The target is a RidA family protein from Streptomyces, and the binder is a 124-residue nanobody modelled against a patch of its helices and loops.

Target sequence: MPLDAHGKLVGEGDAVRQARQVVANLEEQLRAVGSGLAHVVATDVYVVSTDPAALSAVWDVVESSGLSTGPHSSTLLGVACLGYTGQLVEITATAVVPEPS

Starting nanobody: EVQLVESGGGLVRAGGSLRLSCAASLRSDSINIALMGWFRQDPGKEREFVAAILTRSGSTSYPDSVKGRFTISKDNARNAVYLQMNNLKPEDTAVYYCAVDAYESYSGDGYDYWGQGTQVTVSS

In silico complex, binder last:
């Protein structure tokens, strides 16, 4: 979710800024369980829009991030709404947790 | 640090056009700009998102209120951003602010650096 540490929406009306916040939050969440963006094997991207250009702009944020590292499956969808008021972007990720050596 | 200087504001009749410019000055080569944008604010109201551009890809984002009328563009060599505003309406009257979001402030609560603003007034 594109929320700060206090649960407040970052980037009201600003889908690409929301996308940057979601990627940052994903990286923090993955790190907390001993994983990271490079260990992601599946990514789902949801954008509140019917305009493919808006989807492409959000996708460009993903492409310039650590989520683009390595081969994995990806889905990019336009949706009618998301669950949090003002939320324009959601990114979910499935990752492996590497074994300690 | 980043310093932002806006220009190009002024008075124009409804239906007219203006082009805003914003130049970013970087004091450190460790600051990498990810996103540049424009915001506007009426007195007594919340600041409103107007346009953004990703510096690497050039992809743009707009709210519905300005889509099709406003165009953001960039000059990466100069760290500059422009806003072409066409078919202006009285409701576009506001102070327009340039803003920059840097990669190193990834967990910030919005854009990291802001300009002083430039007034745009659209008369009917």
């Amino acid at each position: 979710m594109p929320l700060d540490a206090h649960g407040k929406l970052v980037g009201e009306g600003d889908a690409v800024r929301q996308a940057r916040q979601v990627v940052a939050n994903l990286e923090e969440q993955l790190r907390a369980v001993g994983s990271g963006l490079a260990h992601v094997v599946a990514t789902d991207v949801y954008v509140v829009s019917t305009d493919p250009a808006a989807l492409s702009a959000v996708w460009d944020v993903v492409e310039s991030s650590g989520l683009s590292t390595g081969p994995h499956s990806s889905t990019l969808l336009g949706v009618a709404c998301l669950g949090y008021t003002g939320q324009l972007v959601e990114i979910t990720a499935t990752a492996v947790v590497p074994e300690p050596s | 640090e980043v310093q932002l200087v806006e220009s190009g504001g002024g008075l124009v009749r409804a239906g007219g056009s203006l082009r805003l410019s914003c130049a970013a000055s970087l004091r450190s080569d460790s600051i990498n700009i990810a996103l540049m944008g424009w915001f506007r604010q009426d007195p007594g109201k919340e600041r409103e998102f107007v346009a953004a551009i990703l510096t690497r890809s050039g992809s743009t984002s707009y709210p519905d209120s300005v889509k099709g009328r406003f165009t953001i563009s960039k000059d990466n060599a100069r760290n500059a951003v422009y806003l072409q505003m066409n078919n202006l309406k009285p409701e576009d009257t506001a102070v327009y602010y340039c803003a920059v979001d840097a990669y190193e402030s990834y967990s910030g609560d919005g854009y990291d650096y802001w300009g002083q603003g430039t007034q745009v007034t659209v008369s009917s």

On the target, Val16, Arg17 and Arg20 lie on one helical stretch and Ala57, Asp60 and Val61 on another, with Asp14 and Asp51 in nearby loops. All structures and binding outcomes here are computed predictions, not measurements. Each step is compared with the best design so far, called the reference.

## Step 1: Position 110

Serine goes in place of Gly110 in the binder's CDR3, whose backbone hydrogen-bonds to target Arg17. When this mutation enters the reference, predicted binding is essentially unchanged. The backbone bond survives, suggesting room for a small side chain, although binder Tyr106 loses contact with Arg20. Glycine stays.

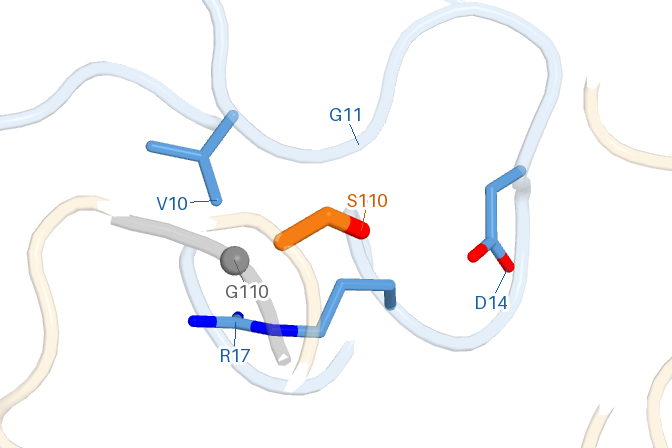
Serine (orange) in place of Gly110 (gray), with target Val10, Gly11, Asp14 and Arg17 in blue. Each close-up shows one of several predicted models, with close polar atoms joined by dashes; the text counts only contacts that most of the models share.

## Step 2: Positions 61 and 109

Arginine goes in place of Ser61 (CDR2), which rests against target Val16, and tyrosine in place of Asp109 (CDR3), which grazes target Arg17. Relative to the reference, the pair makes a far poorer predicted binder and is dropped. No reliable binding pose emerges, and neither mutation can be blamed alone.

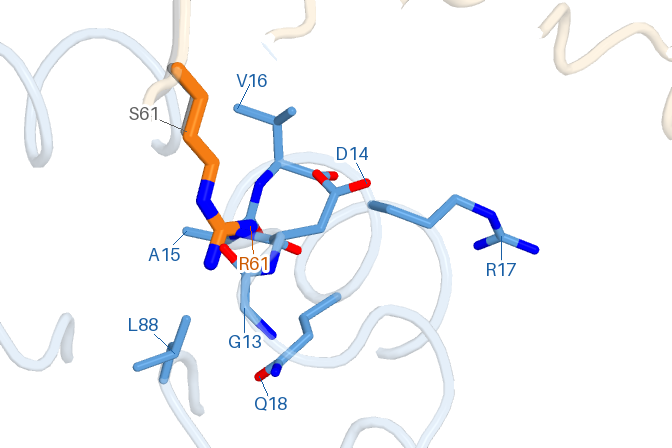
Arginine in place of Ser61, overlaid on the earlier pose, with target Asp14, Val16 and Arg17.

## Step 3: Position 101

Glycine goes in place of Asp101 (CDR3), which forms salt bridges with target Arg17 and Arg20. This produces much looser predicted binding, so aspartate stays. The variant has no dependable pose, probably because it lacks the negative charge that pairs with both arginines.

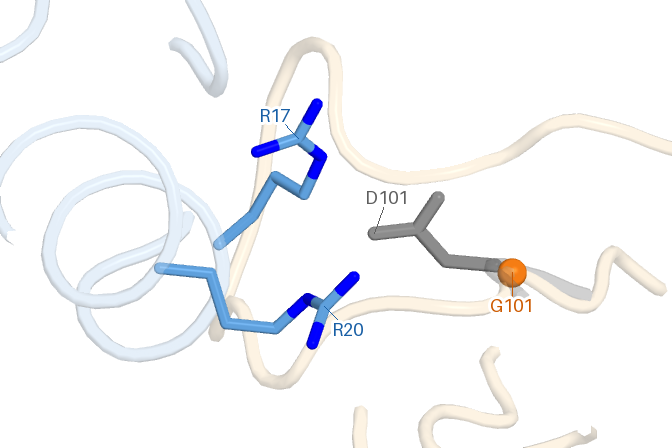
Glycine in place of Asp101, overlaid on the earlier pose, with target Arg17 and Arg20.

## Step 4: Position 103

Histidine goes in place of Tyr103 (CDR3), which only brushes target Arg20 and Ser64. The modelled interaction loses strength against the reference, and tyrosine stays. Histidine lies against Arg20 and hydrogen-bonds to it, so the contacts do not explain the loss.

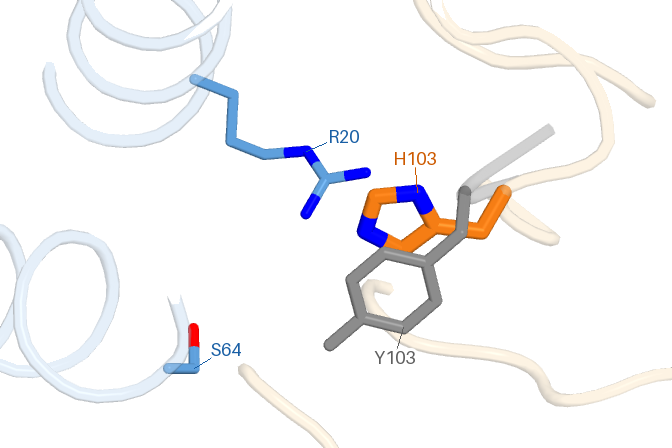
Histidine in place of Tyr103, with target Arg20 and Ser64.

## Step 5: Position 108

Serine goes in place of Gly108 (CDR3), which scarcely reaches target Val10. The predicted effect is favorable for binding, and this variant becomes the reference. Serine meets target Asp4, so its small polar side chain probably extends the interface onto that loop.

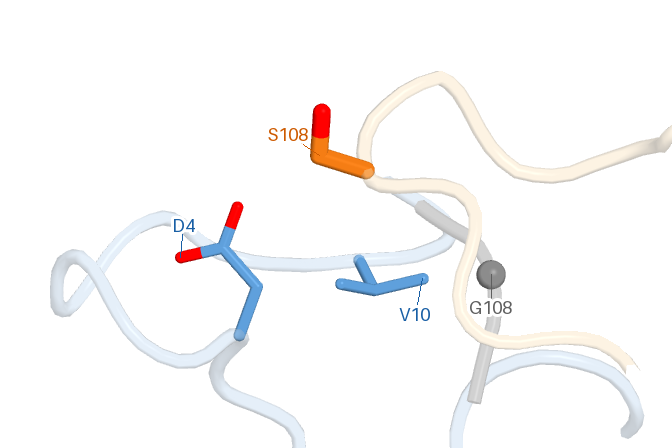
Serine in place of Gly108, with the old binder overlaid on the new pose beside target Asp4 and Val10.

## Step 6: Position 35

Isoleucine goes in place of Leu35 (CDR1), which sits against target Val16, Arg17 and Arg20. The mutation is a predicted improvement for binding and joins the reference. Isoleucine keeps the Val16 and Arg20 contacts but not the one with Arg17, while binder Leu54 now reaches Val16 too. Branching nearer the backbone may give a snugger hydrophobic fit.

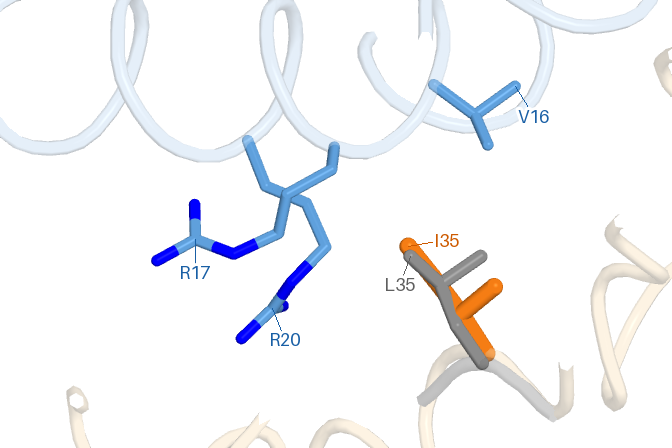
Isoleucine in place of Leu35, with target Val16, Arg17 and Arg20.

## Step 7: Position 104

Aspartate goes in place of Glu104 (CDR3), which has no lasting contact with the target. When it is introduced, computed binding stays about the same, and the reference stands. Aspartate also finds no steady partner, so shortening this acidic side chain seems to matter little.

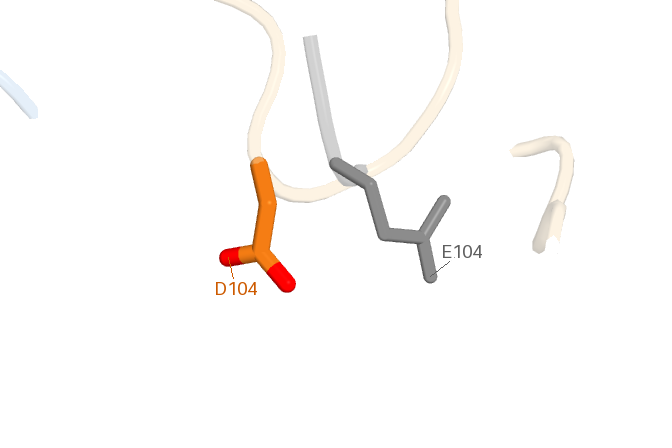
Aspartate in place of Glu104, with no target residue near enough to draw.

## Step 8: Position 111

Glutamate goes in place of Tyr111 (CDR3), which hydrogen-bonds to target Asp14 and lies against both it and Arg17. This makes the nanobody a far poorer predicted binder, and tyrosine stays. The variant cannot be placed reliably. Likely reasons are the loss of the ring and a new negative charge beside Asp14.

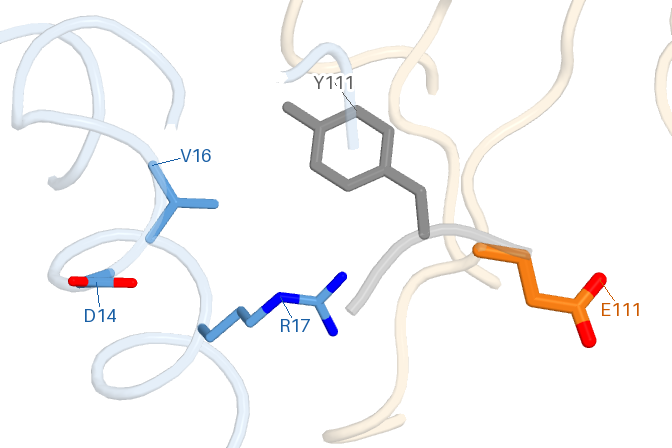
Glutamate in place of Tyr111, with target Asp14, Val16 and Arg17.

## Step 9: Positions 59 and 111

Tyrosine goes in place of Ser59 (CDR2), which touches target Ala57 and hydrogen-bonds to Asp60, and histidine in place of Tyr111, the partner of target Asp14 and Arg17. Together they produce much looser predicted binding and are discarded. The pose is uncertain. Crowding at 59, a shorter reach at 111, or both could be responsible.

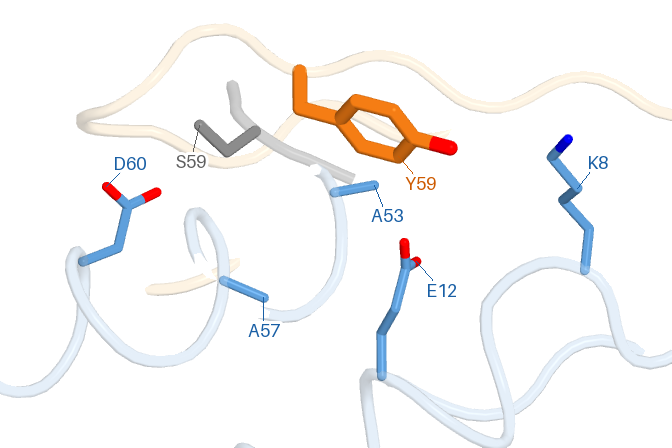
Tyrosine in place of Ser59, with target Ala53, Ala57 and Asp60.

## Step 10: Position 106

Asparagine goes in place of Tyr106 (CDR3), which leans on target Ala24. The modelled interaction keeps roughly the strength of the reference, which stands. Asparagine only skims target Gln21 and Ala24, suggesting that the ring's contact contributes little.

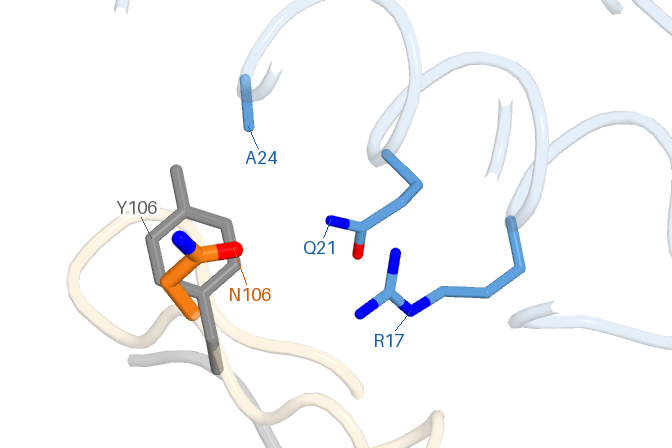
Asparagine in place of Tyr106, with target Arg17, Gln21 and Ala24.

## Step 11: Positions 102 and 103

In CDR3, arginine goes in place of Ala102, whose backbone hydrogen-bonds to target Arg20, and tryptophan in place of Tyr103, which grazes target Arg20 and Ser64. The predicted effect is strongly unfavorable for binding, and neither is kept. The backbone bond persists and tryptophan presses on Arg20 and Ser64, but binder Leu54, Ser61 and Tyr111 lose their packing with target Ala57, Val16 and Asp14, respectively. The combined bulk may shift the binder.

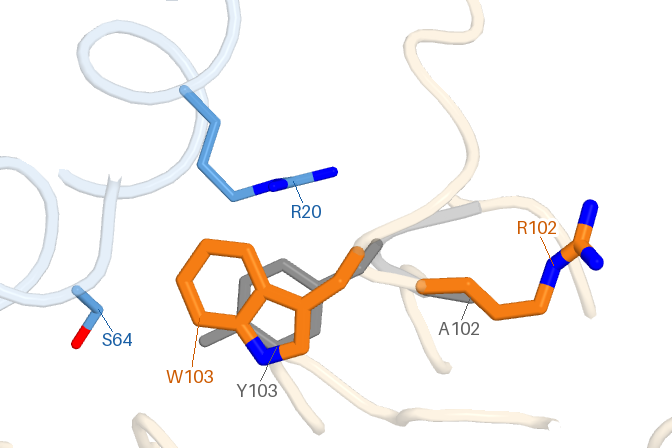
Arginine in place of Ala102 and tryptophan in place of Tyr103, with target Arg20 and Ser64.

## Step 12: Position 103

Arginine goes in place of Tyr103, which lightly touches target Arg20 and Ser64. The mutation is a large setback for predicted binding, and tyrosine stays. Arginine contacts Ser64, but binder Ala102 loses its bond to Arg20, and binder Leu54 and Tyr106 part from target Val16 and Ala24, respectively. Repulsion from Arg20 may contribute, though the histidine result suggests that tyrosine's shape also matters.

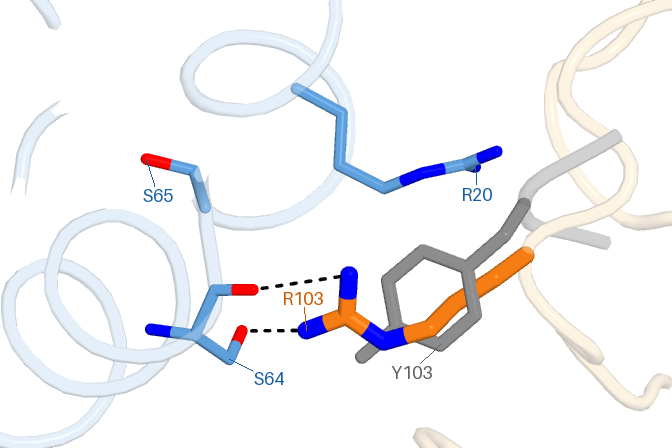
Arginine in place of Tyr103, with target Arg20, Ser64 and Ser65.

## Step 13: Position 35

Valine goes in place of Ile35 (CDR1), which contacts target Val16 and Arg20. When it enters the reference, predicted binding is greatly weakened, so isoleucine stays. Valine holds only Val16, and binder Ala34, Ser61 and Tyr111 lose packing with target Arg20, Val16 and Asp14, respectively. One carbon smaller than leucine or isoleucine, it probably underfills the space.

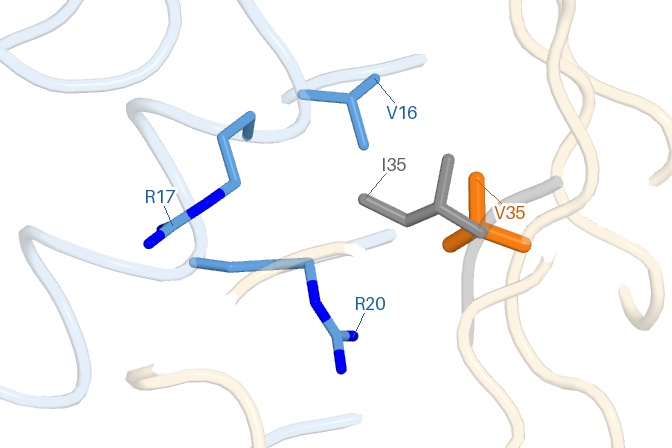
Valine in place of Ile35, with target Val16, Arg17 and Arg20.

## Step 14: Positions 61 and 102

Tyrosine goes in place of Ser61 (CDR2), which touches target Val16, and isoleucine in place of Ala102 (CDR3), whose backbone bonds to target Arg20. The pair makes a better predicted binder and is carried into the reference. Tyrosine trades Val16 for target Asp14, Ala15 and Ala54, while isoleucine keeps the backbone bond. The ring's broader coverage may help, but neither mutation is tested alone.

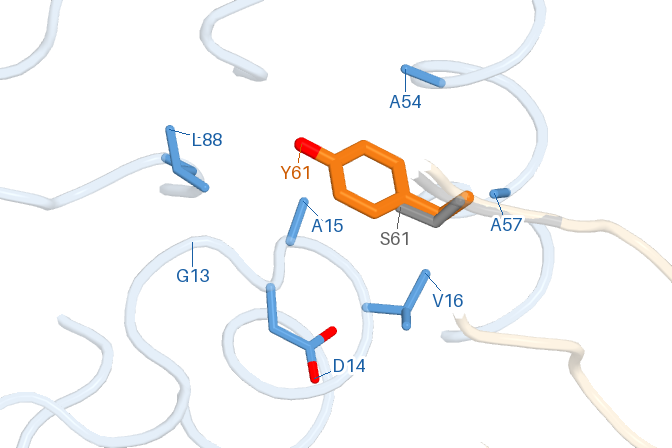
Tyrosine in place of Ser61, with target Asp14, Ala15, Val16 and Ala54.

## Step 15: Position 56

Glycine goes in place of Arg56 (CDR2), which rests on target Ser64. This produces about equivalent predicted binding, and the reference keeps arginine. Glycine makes no steady contact, so the touch on Ser64 appears dispensable.

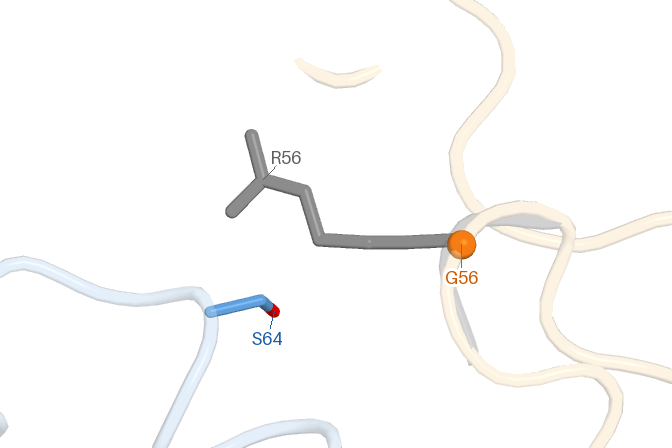
Glycine in place of Arg56, with target Ser64.

## Step 16: Position 110

Valine goes in place of Gly110 (CDR3), whose backbone bonds to target Arg17. The modelled interaction loses a great deal of strength, and glycine stays. No trustworthy pose results. Since serine was tolerated, valine's branched bulk probably crowds the site or distorts the loop.

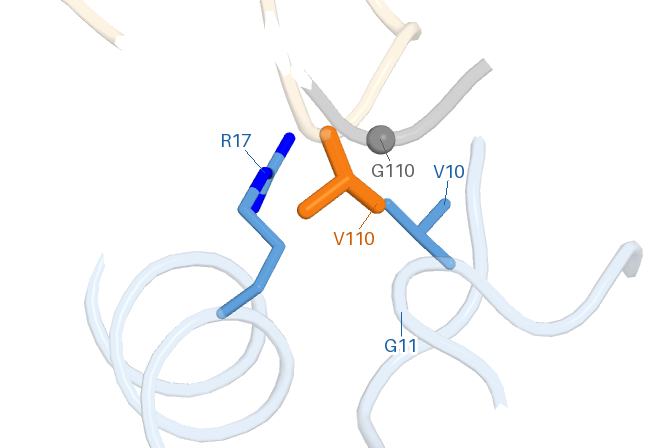
Valine in place of Gly110, overlaid on the earlier pose, with target Val10, Gly11 and Arg17.

## The resulting design

The best design comes from step 14 and differs from the start by Ile35, Tyr61, Ile102 and Ser108. It is predicted to bind far better than the starting nanobody, with a confidently modelled interface.

Final sequence: EVQLVESGGGLVRAGGSLRLSCAASLRSDSINIAIMGWFRQDPGKEREFVAAILTRSGSTYYPDSVKGRFTISKDNARNAVYLQMNNLKPEDTAVYYCAVDIYESYSSDGYDYWGQGTQVTVSS

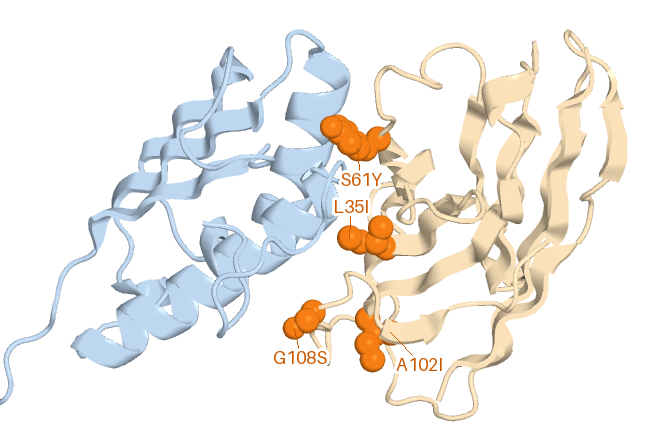
The final complex, with the target pale blue, the binder pale orange and the side chains that differ from the start as orange spheres.

## What this target wants

Around target Arg17 and Arg20, the predictions favor an acidic side chain at binder position 101, supported by backbone hydrogen bonds from 102, 107 and 110. Beside target Val16 they favor closely fitted hydrophobic residues: Leu54, and at 35 isoleucine over leucine. At target Asp14 they favor the ring and hydroxyl of binder Tyr111. Tyr61 covers the same area, though its benefit is seen only together with Ile102. Small hydroxyl side chains serve other aspartates, with binder Ser57 and Ser59 hydrogen-bonding to target Asp60 and, in the final model, Ser108 to target Asp4.

Binder positions 56, 104 and 106 tolerate the mutations tried. The predictions favor keeping Tyr103, despite its faint contacts, and they argue against removing the charge at 101, shrinking 35 to valine, putting an acid at 111 or adding branched bulk at 110.